Student: The target is a Fis family transcriptional regulator from Pseudoalteromonas: MRKSDKKLDNQIRKVLTPLCEEALKDLAGFSWVTHTVNYQKFPQSLQVACVFEDANALSHFKNSEQLDSTRSQIEGALKQININTAAIKECVIFVTKHNAP

The starting design is an 84-residue minibinder: MSDLSGFSEEQQRQFRAFERLLEKNRDKYSERDREEFLVEFYLMLRAGQAEPLAGGEELSAEEIAELGLAYIIENGMWNAIFKQ

Backbone model:
Amino acid sequence: MRKSDKKLDNQIRKVLTPLCEEALKDLAGFSWVTHTVNYQKFPQSLQVACVFEDANALSHFKNSEQLDSTRSQIEGALKQININTAAIKECVIFVTKHNAP
Amino acid sequence: MSDLSGFSEEQQRQFRAFERLLEKNRDKYSERDREEFLVEFYLMLRAGQAEPLAGGEELSAEEIAELGLAYIIENGMWNAIFKQ
Repeated sequence: MRKSDKKLDNQIRKVLTPLCEEALKDLAGFSWVTHTVNYQKFPQSLQVACVFEDANALSHFKNSEQLDSTRSQIEGALKQININTAAIKECVIFVTKHNAP
Repeated sequence: MSDLSGFSEEQQRQFRAFERLLEKNRDKYSERDREEFLVEFYLMLRAGQAEPLAGGEELSAEEIAELGLAYIIENGMWNAIFKQ
């Protein structure tokens, strides 16, 4: 991993941490947030994944008013470090522990 | 039971190799850690991160799994910011 890639990776974590402490941890069934990126295909390969305990929790969240606000909050955090989220097809994904392999 | 239907044959071999690696090292990691490593590796494969891990080399599925685990341990705990 290149030095500039590590710096950007750290910046992503720094903007997501307060969002999780202030909002994400209170979502019912929320377990953790993480990101993945192939820096050779940045920014379009960047994804932020919110992981939920099970399919019922995820379904409830996706049907809640919190879906759109959570997506907007994560995208807003990434924009603070000048990431063009409009260039990312599926910037925020919501998954479960049990439906991931 | 993981759903790997969206992965290529190579990605499926890499994920299964990662499962075997975690089983071989089950005494080193808690059940929750292993669960998180599986999700993190799945997401790495989905994002196409196996290619940069290989660095242009033709590596076996087992070698990719070992590099992936090392990457997750070094960087994944920082990437997995919020745990309940």

Where do they meet?

Tutor: The binder's second helix lies across the target's strands at Trp32, Thr34, Ala49 and Val51. Its C-terminal loop pairs with target Val33 and reaches a neighbouring helix, while its N-terminus sits beside the target's C-terminal tail. All structures and effects here are a model's predictions, plausible but untested by experiment.

Student: With that design as the parent sequence, what does Glu35→Trp do?

Tutor: Predicted affinity decreases sharply. In the binder's second helix, Glu35 forms a salt bridge with target Lys97. Tryptophan removes the charge and adds bulk, either of which may explain why the mutant has no reliable placement.

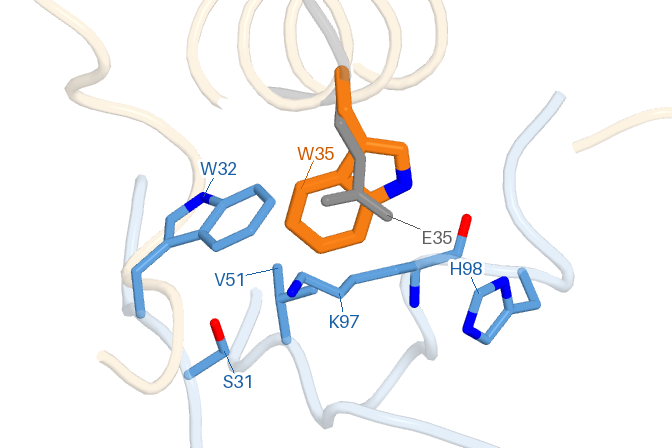
Glu35→Trp is overlaid on the parent's pose, with the old side chain gray, the new one orange, and target residues including Trp32 and Lys97 blue. Throughout, dashed lines are the polar contacts of just the one model drawn; the discussion ignores those that don't recur across predictions.

Student: What about Met1→Asn?

Tutor: This mutant is predicted to bind better and becomes the parent sequence. At the binder's tip, methionine only grazes target His98, and asparagine only grazes target Ala100. Binder Lys83 gains a hydrogen bond to the target's Phe30 backbone, but the local contacts offer no clear explanation.

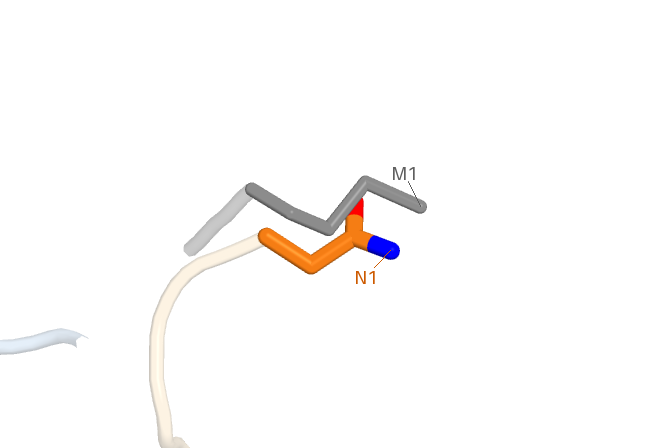
Met1→Asn is shown with no target residue near enough to draw.

Student: And Glu35→Phe?

Tutor: It is strongly disfavored by the calculation. Glutamate's salt bridge to target Lys97 and contact with His98 give way to an uncertain pose. Both aromatic replacements fare alike, suggesting that the negative charge matters.

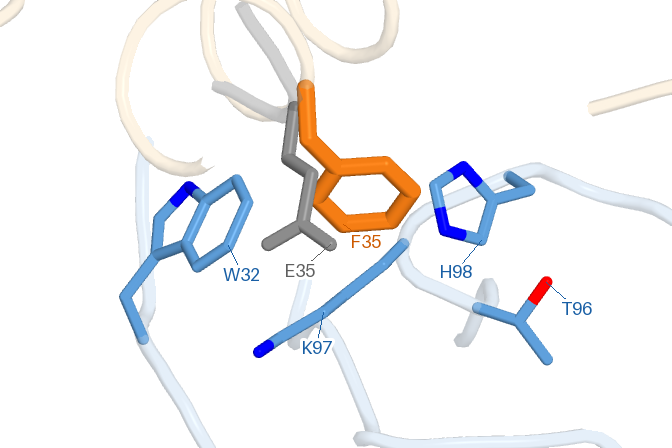
Glu35→Phe is overlaid on the parent's pose near target Trp32, Lys97 and His98.

Student: How does Arg46→Lys with Lys83→Trp fare?

Tutor: Predicted binding is about the same, so the parent sequence stays. In the second helix, lysine keeps arginine's salt bridge to target Glu90, though not its hydrogen bond to Gln47. In the C-terminal loop, tryptophan still rests against target Lys25 and Phe30 and pairs with Ser31 through the backbone, but loses the hydrogen bond to Phe30. Preserving most interactions probably makes the pair tolerable.

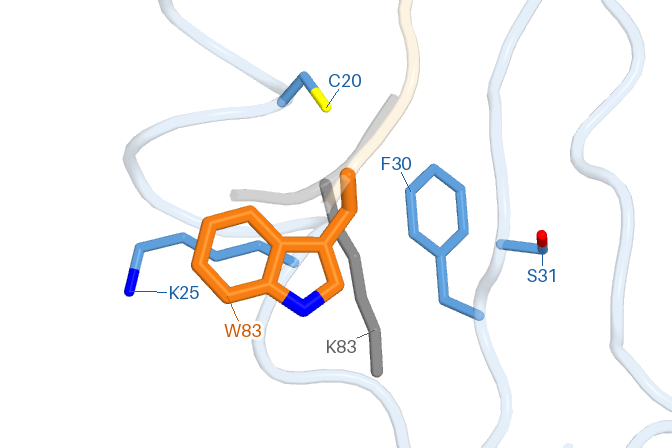
Lys83→Trp is shown with target Cys20, Lys25, Phe30 and Ser31.

Student: What if Glu35→Trp comes with Ile81→Phe?

Tutor: The modelled interaction gets much weaker, and no dependable pose emerges. Besides giving up the charge facing target Lys97, this mutant enlarges a loop residue nestled against target Leu16, Thr17, Cys20 and Val33. Glu35→Trp was already damaging alone, so phenylalanine's share is unknown.

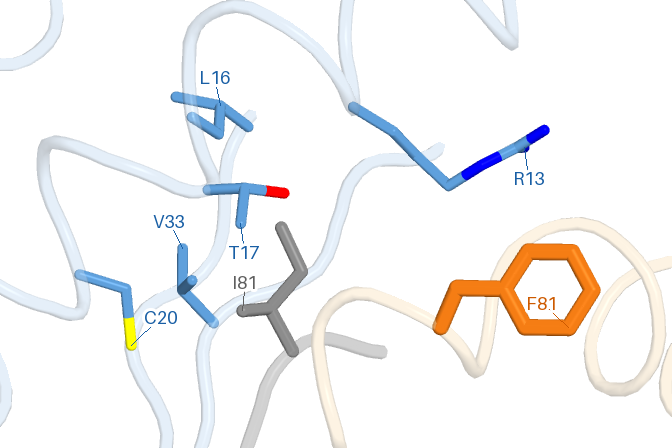
Ile81→Phe is overlaid on the parent's pose among target Leu16, Thr17, Cys20 and Val33.

Student: What happens with Ser2→Leu?

Tutor: Predicted affinity increases greatly, and this becomes the parent sequence. Serine offers a hydrogen bond to the target's His98 backbone. Leucine bonds to His98 through its own backbone and also lies against target Val95 and His98. Binder Asn1 gains contacts with target His98 and Asn99, so the added nonpolar surface seems to anchor the whole N-terminus.

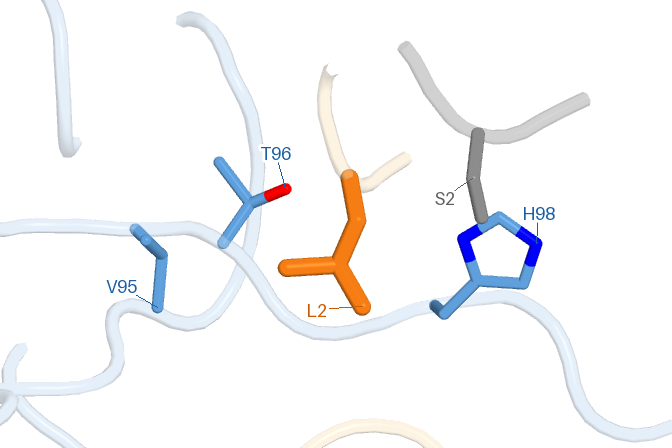
Ser2→Leu is shown near target Val95, Thr96 and His98, with the old binder overlaid on the new pose.

Student: And Ile81→Leu?

Tutor: Predicted binding is far weaker. Isoleucine fits against target Leu16, Thr17, Cys20 and Val33, with a backbone hydrogen bond to Val33. Leucine loses all this and merely brushes target Trp32. The two are equally large and similarly hydrophobic, so shape probably matters: isoleucine branches nearer the backbone, which suits an extended chain.

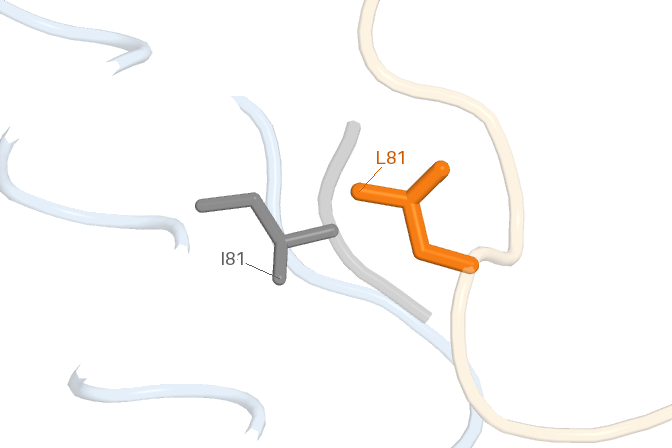
Ile81→Leu is shown with the old binder overlaid on the new pose and no target residue near enough to draw.

Student: What do Phe15→Thr and Tyr71→Ile do together?

Tutor: The mutant is predicted to bind much worse. Phe15, in the binder's first helix, leans on target His98, while Tyr71, in its fourth, skims target Met1. Neither replacement holds a lasting contact, and binder Asn1 loses its grip on the target's tail. Removing the ring beside His98 is a plausible cause, though the edits are not separated.

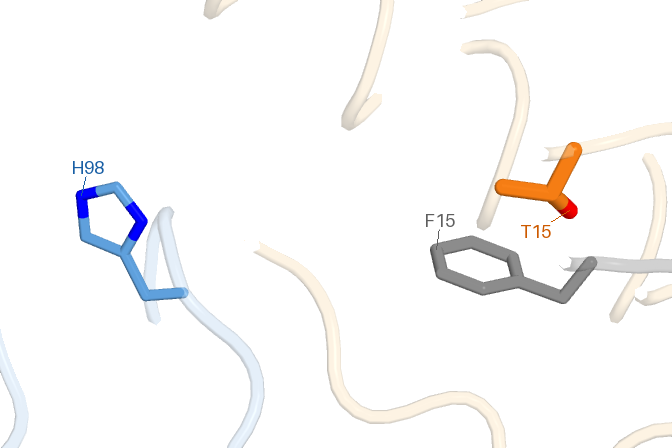
Phe15→Thr is shown beside target His98.

Student: How about Asn79→His with Lys83→Val?

Tutor: Predicted affinity decreases steeply. Asn79, in the binder's fourth helix, hydrogen-bonds to target Arg13 and the His35 backbone, while binder Lys83 stretches along target Lys25 and Phe30. The mutant cannot be placed with confidence. Histidine may misalign those bonds, or valine may lack lysine's reach.

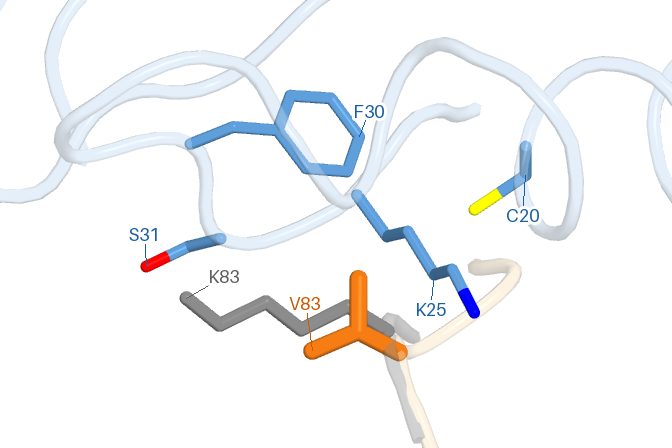
Lys83→Val is shown with target Cys20, Lys25, Phe30 and Ser31.

Student: And Glu19→Pro with Asn79→Tyr?

Tutor: The calculation heavily disfavors this pair and leaves its pose unsettled. Binder Glu19 normally hydrogen-bonds to target His98, and proline removes that group and may distort the first helix. Tyrosine may be too large for asparagine's place by target Arg13 and His35. Either could be responsible.

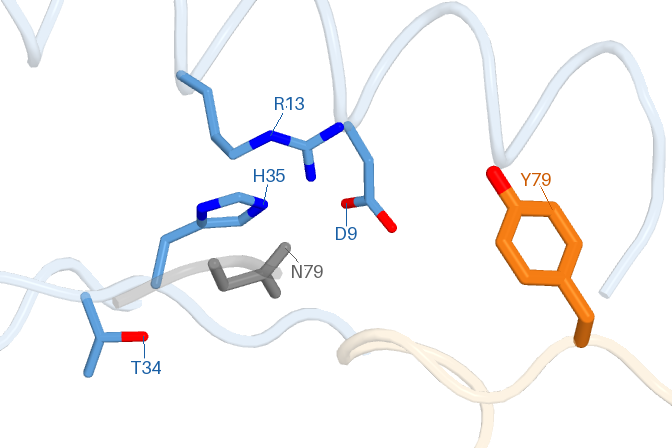
Asn79→Tyr is overlaid on the parent's pose near target Asp9, Arg13, Thr34 and His35.

Student: What does Ala80→Gln do?

Tutor: The modelled interaction gets weaker. This loop alanine sits lightly over target Trp32, Val33 and Thr34. Glutamine settles against Trp32, but binder Phe82 leaves that ring for target Cys20, Lys25 and Phe30. The longer side chain apparently gains its contact by disturbing its neighbours.

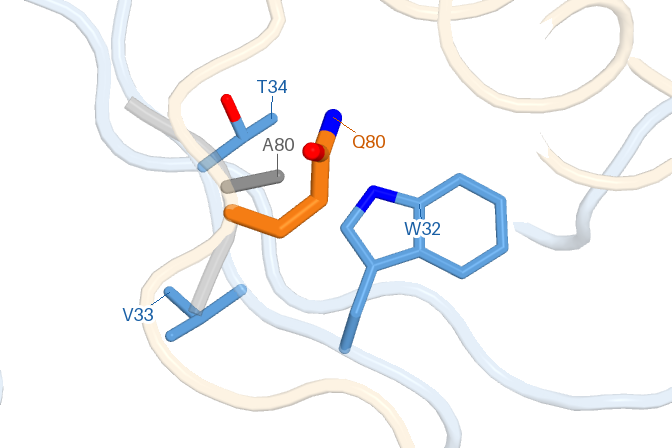
Ala80→Gln is shown with target Trp32, Val33 and Thr34.

Student: And Trp78→Glu?

Tutor: Predicted binding is stronger, and the edit joins the parent sequence. In the fourth helix, tryptophan engages target Arg13 through a backbone hydrogen bond. Glutamate forms a salt bridge with it, so complementary charge is the likely benefit. Binder Glu40 also gains a hydrogen bond to target Thr36.

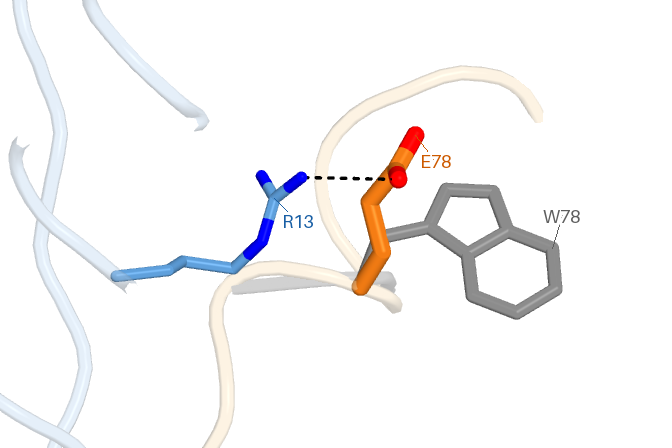
Trp78→Glu is shown beside target Arg13.

Student: What about Leu2→Pro?

Tutor: Predicted affinity decreases. Leucine's packing against target Val95 and His98 and its backbone hydrogen bond disappear, leaving a glancing contact with target Asn99. Binder Asn1 and Phe15 also lose target His98. Proline has less reach and no backbone NH, and both may contribute.

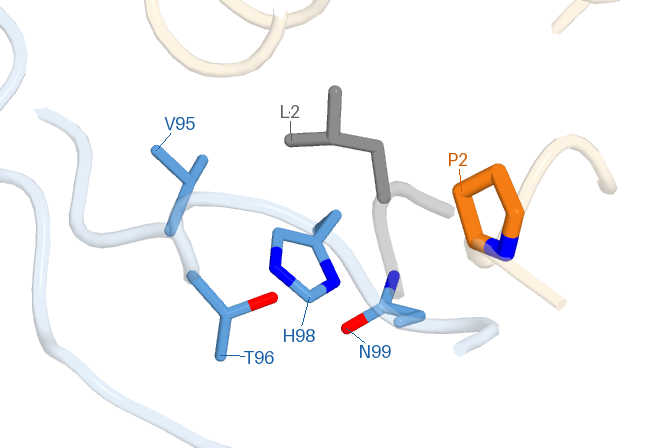
Leu2→Pro is shown with target Val95, Thr96, His98 and Asn99.

Student: How do Gln49→Met and Gly76→Gln fare together?

Tutor: They are favored by the calculation, and both enter the parent sequence. In the third helix, methionine keeps glutamine's contact with target Asn38 but drops its hydrogen bond to the Val37 backbone. In the fourth, where glycine makes no persistent contact, glutamine hydrogen-bonds to target Thr36 and the His35 backbone. Binder Glu78 also gains a salt bridge to target Lys6. The new polar bonds may explain the gain, but neither edit can be credited alone.

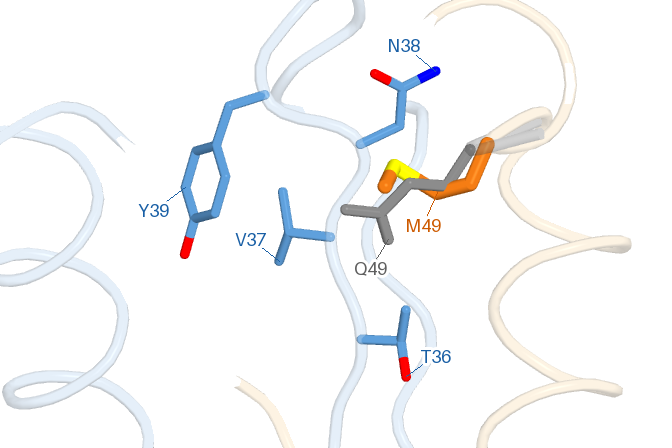
Gln49→Met is shown with target Thr36, Val37, Asn38 and Tyr39.

Student: What about Asn1→Met with Phe82→Pro?

Tutor: Predicted affinity is essentially unchanged, and neither edit is kept. Methionine stays against target His98 and trades asparagine's hydrogen bond with target Asn99 for a backbone bond to Thr96. Proline only faintly contacts target Trp32, where phenylalanine rests. These positions may be tolerant, or the effects may cancel.

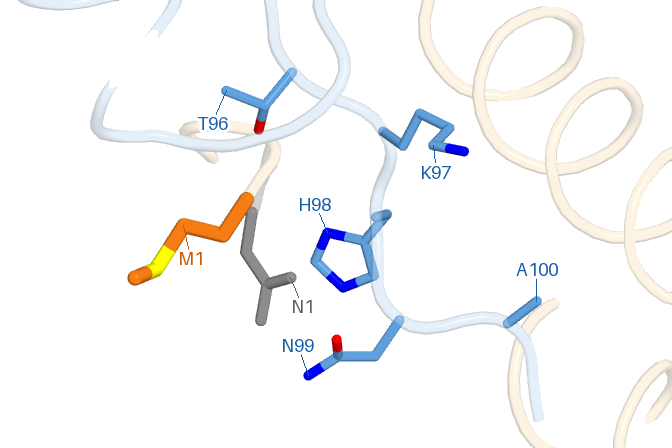
Asn1→Met is shown with target residues including Thr96, His98 and Asn99.

Student: And Leu43→Pro?

Tutor: This mutant is predicted to bind far worse. Leucine extends from the second helix onto target Thr36, Ala49 and Ile93, whereas the mutant finds no convincing pose. Proline probably both removes that packing and disrupts the central helix.

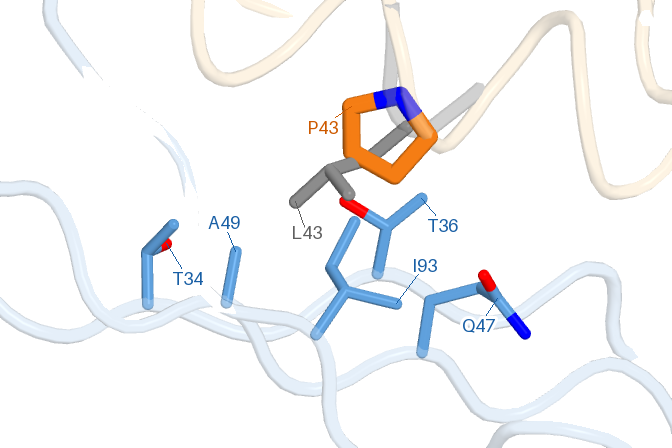
Leu43→Pro is overlaid on the parent's pose near target Thr36, Ala49 and Ile93.

Student: Which design comes out best overall?

Tutor: The one carrying Met1→Asn, Ser2→Leu, Gln49→Met, Gly76→Gln and Trp78→Glu, which is predicted to bind far better than the start: NLDLSGFSEEQQRQFRAFERLLEKNRDKYSERDREEFLVEFYLMLRAGMAEPLAGGEELSAEEIAELGLAYIIENQMENAIFKQ

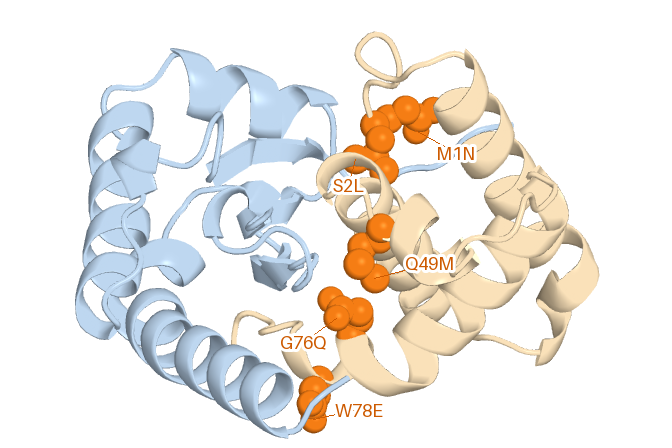
The final complex shows the target in pale blue and the binder in pale orange, with side chains that differ from the start as orange spheres.

Student: So what does this target want from a binder?

Tutor: The predictions favor an intact second helix across the target's strands, with hydrophobic Val39 and Leu43 at its centre. Polar binder residues surround them: acidic Glu35 faces target Lys97, Glu40 bonds to target Thr34 and Thr36, and a positive side chain at position 46 meets target Glu90.

On one side, they favor binder Leu2, probably supported by Phe15, against the target's His98 region. On the other, they favor an acid at binder position 78 for target Arg13 and Lys6, and isoleucine at 81 between the target's helix and strand. Hydrogen-bonding amides at binder positions 76 and 79 also look useful, though that evidence comes from paired edits.

They disfavor aromatics at binder position 35, leucine at 81, glutamine in place of the small Ala80, and proline at 2 or 43, where a leucine supplies the packing.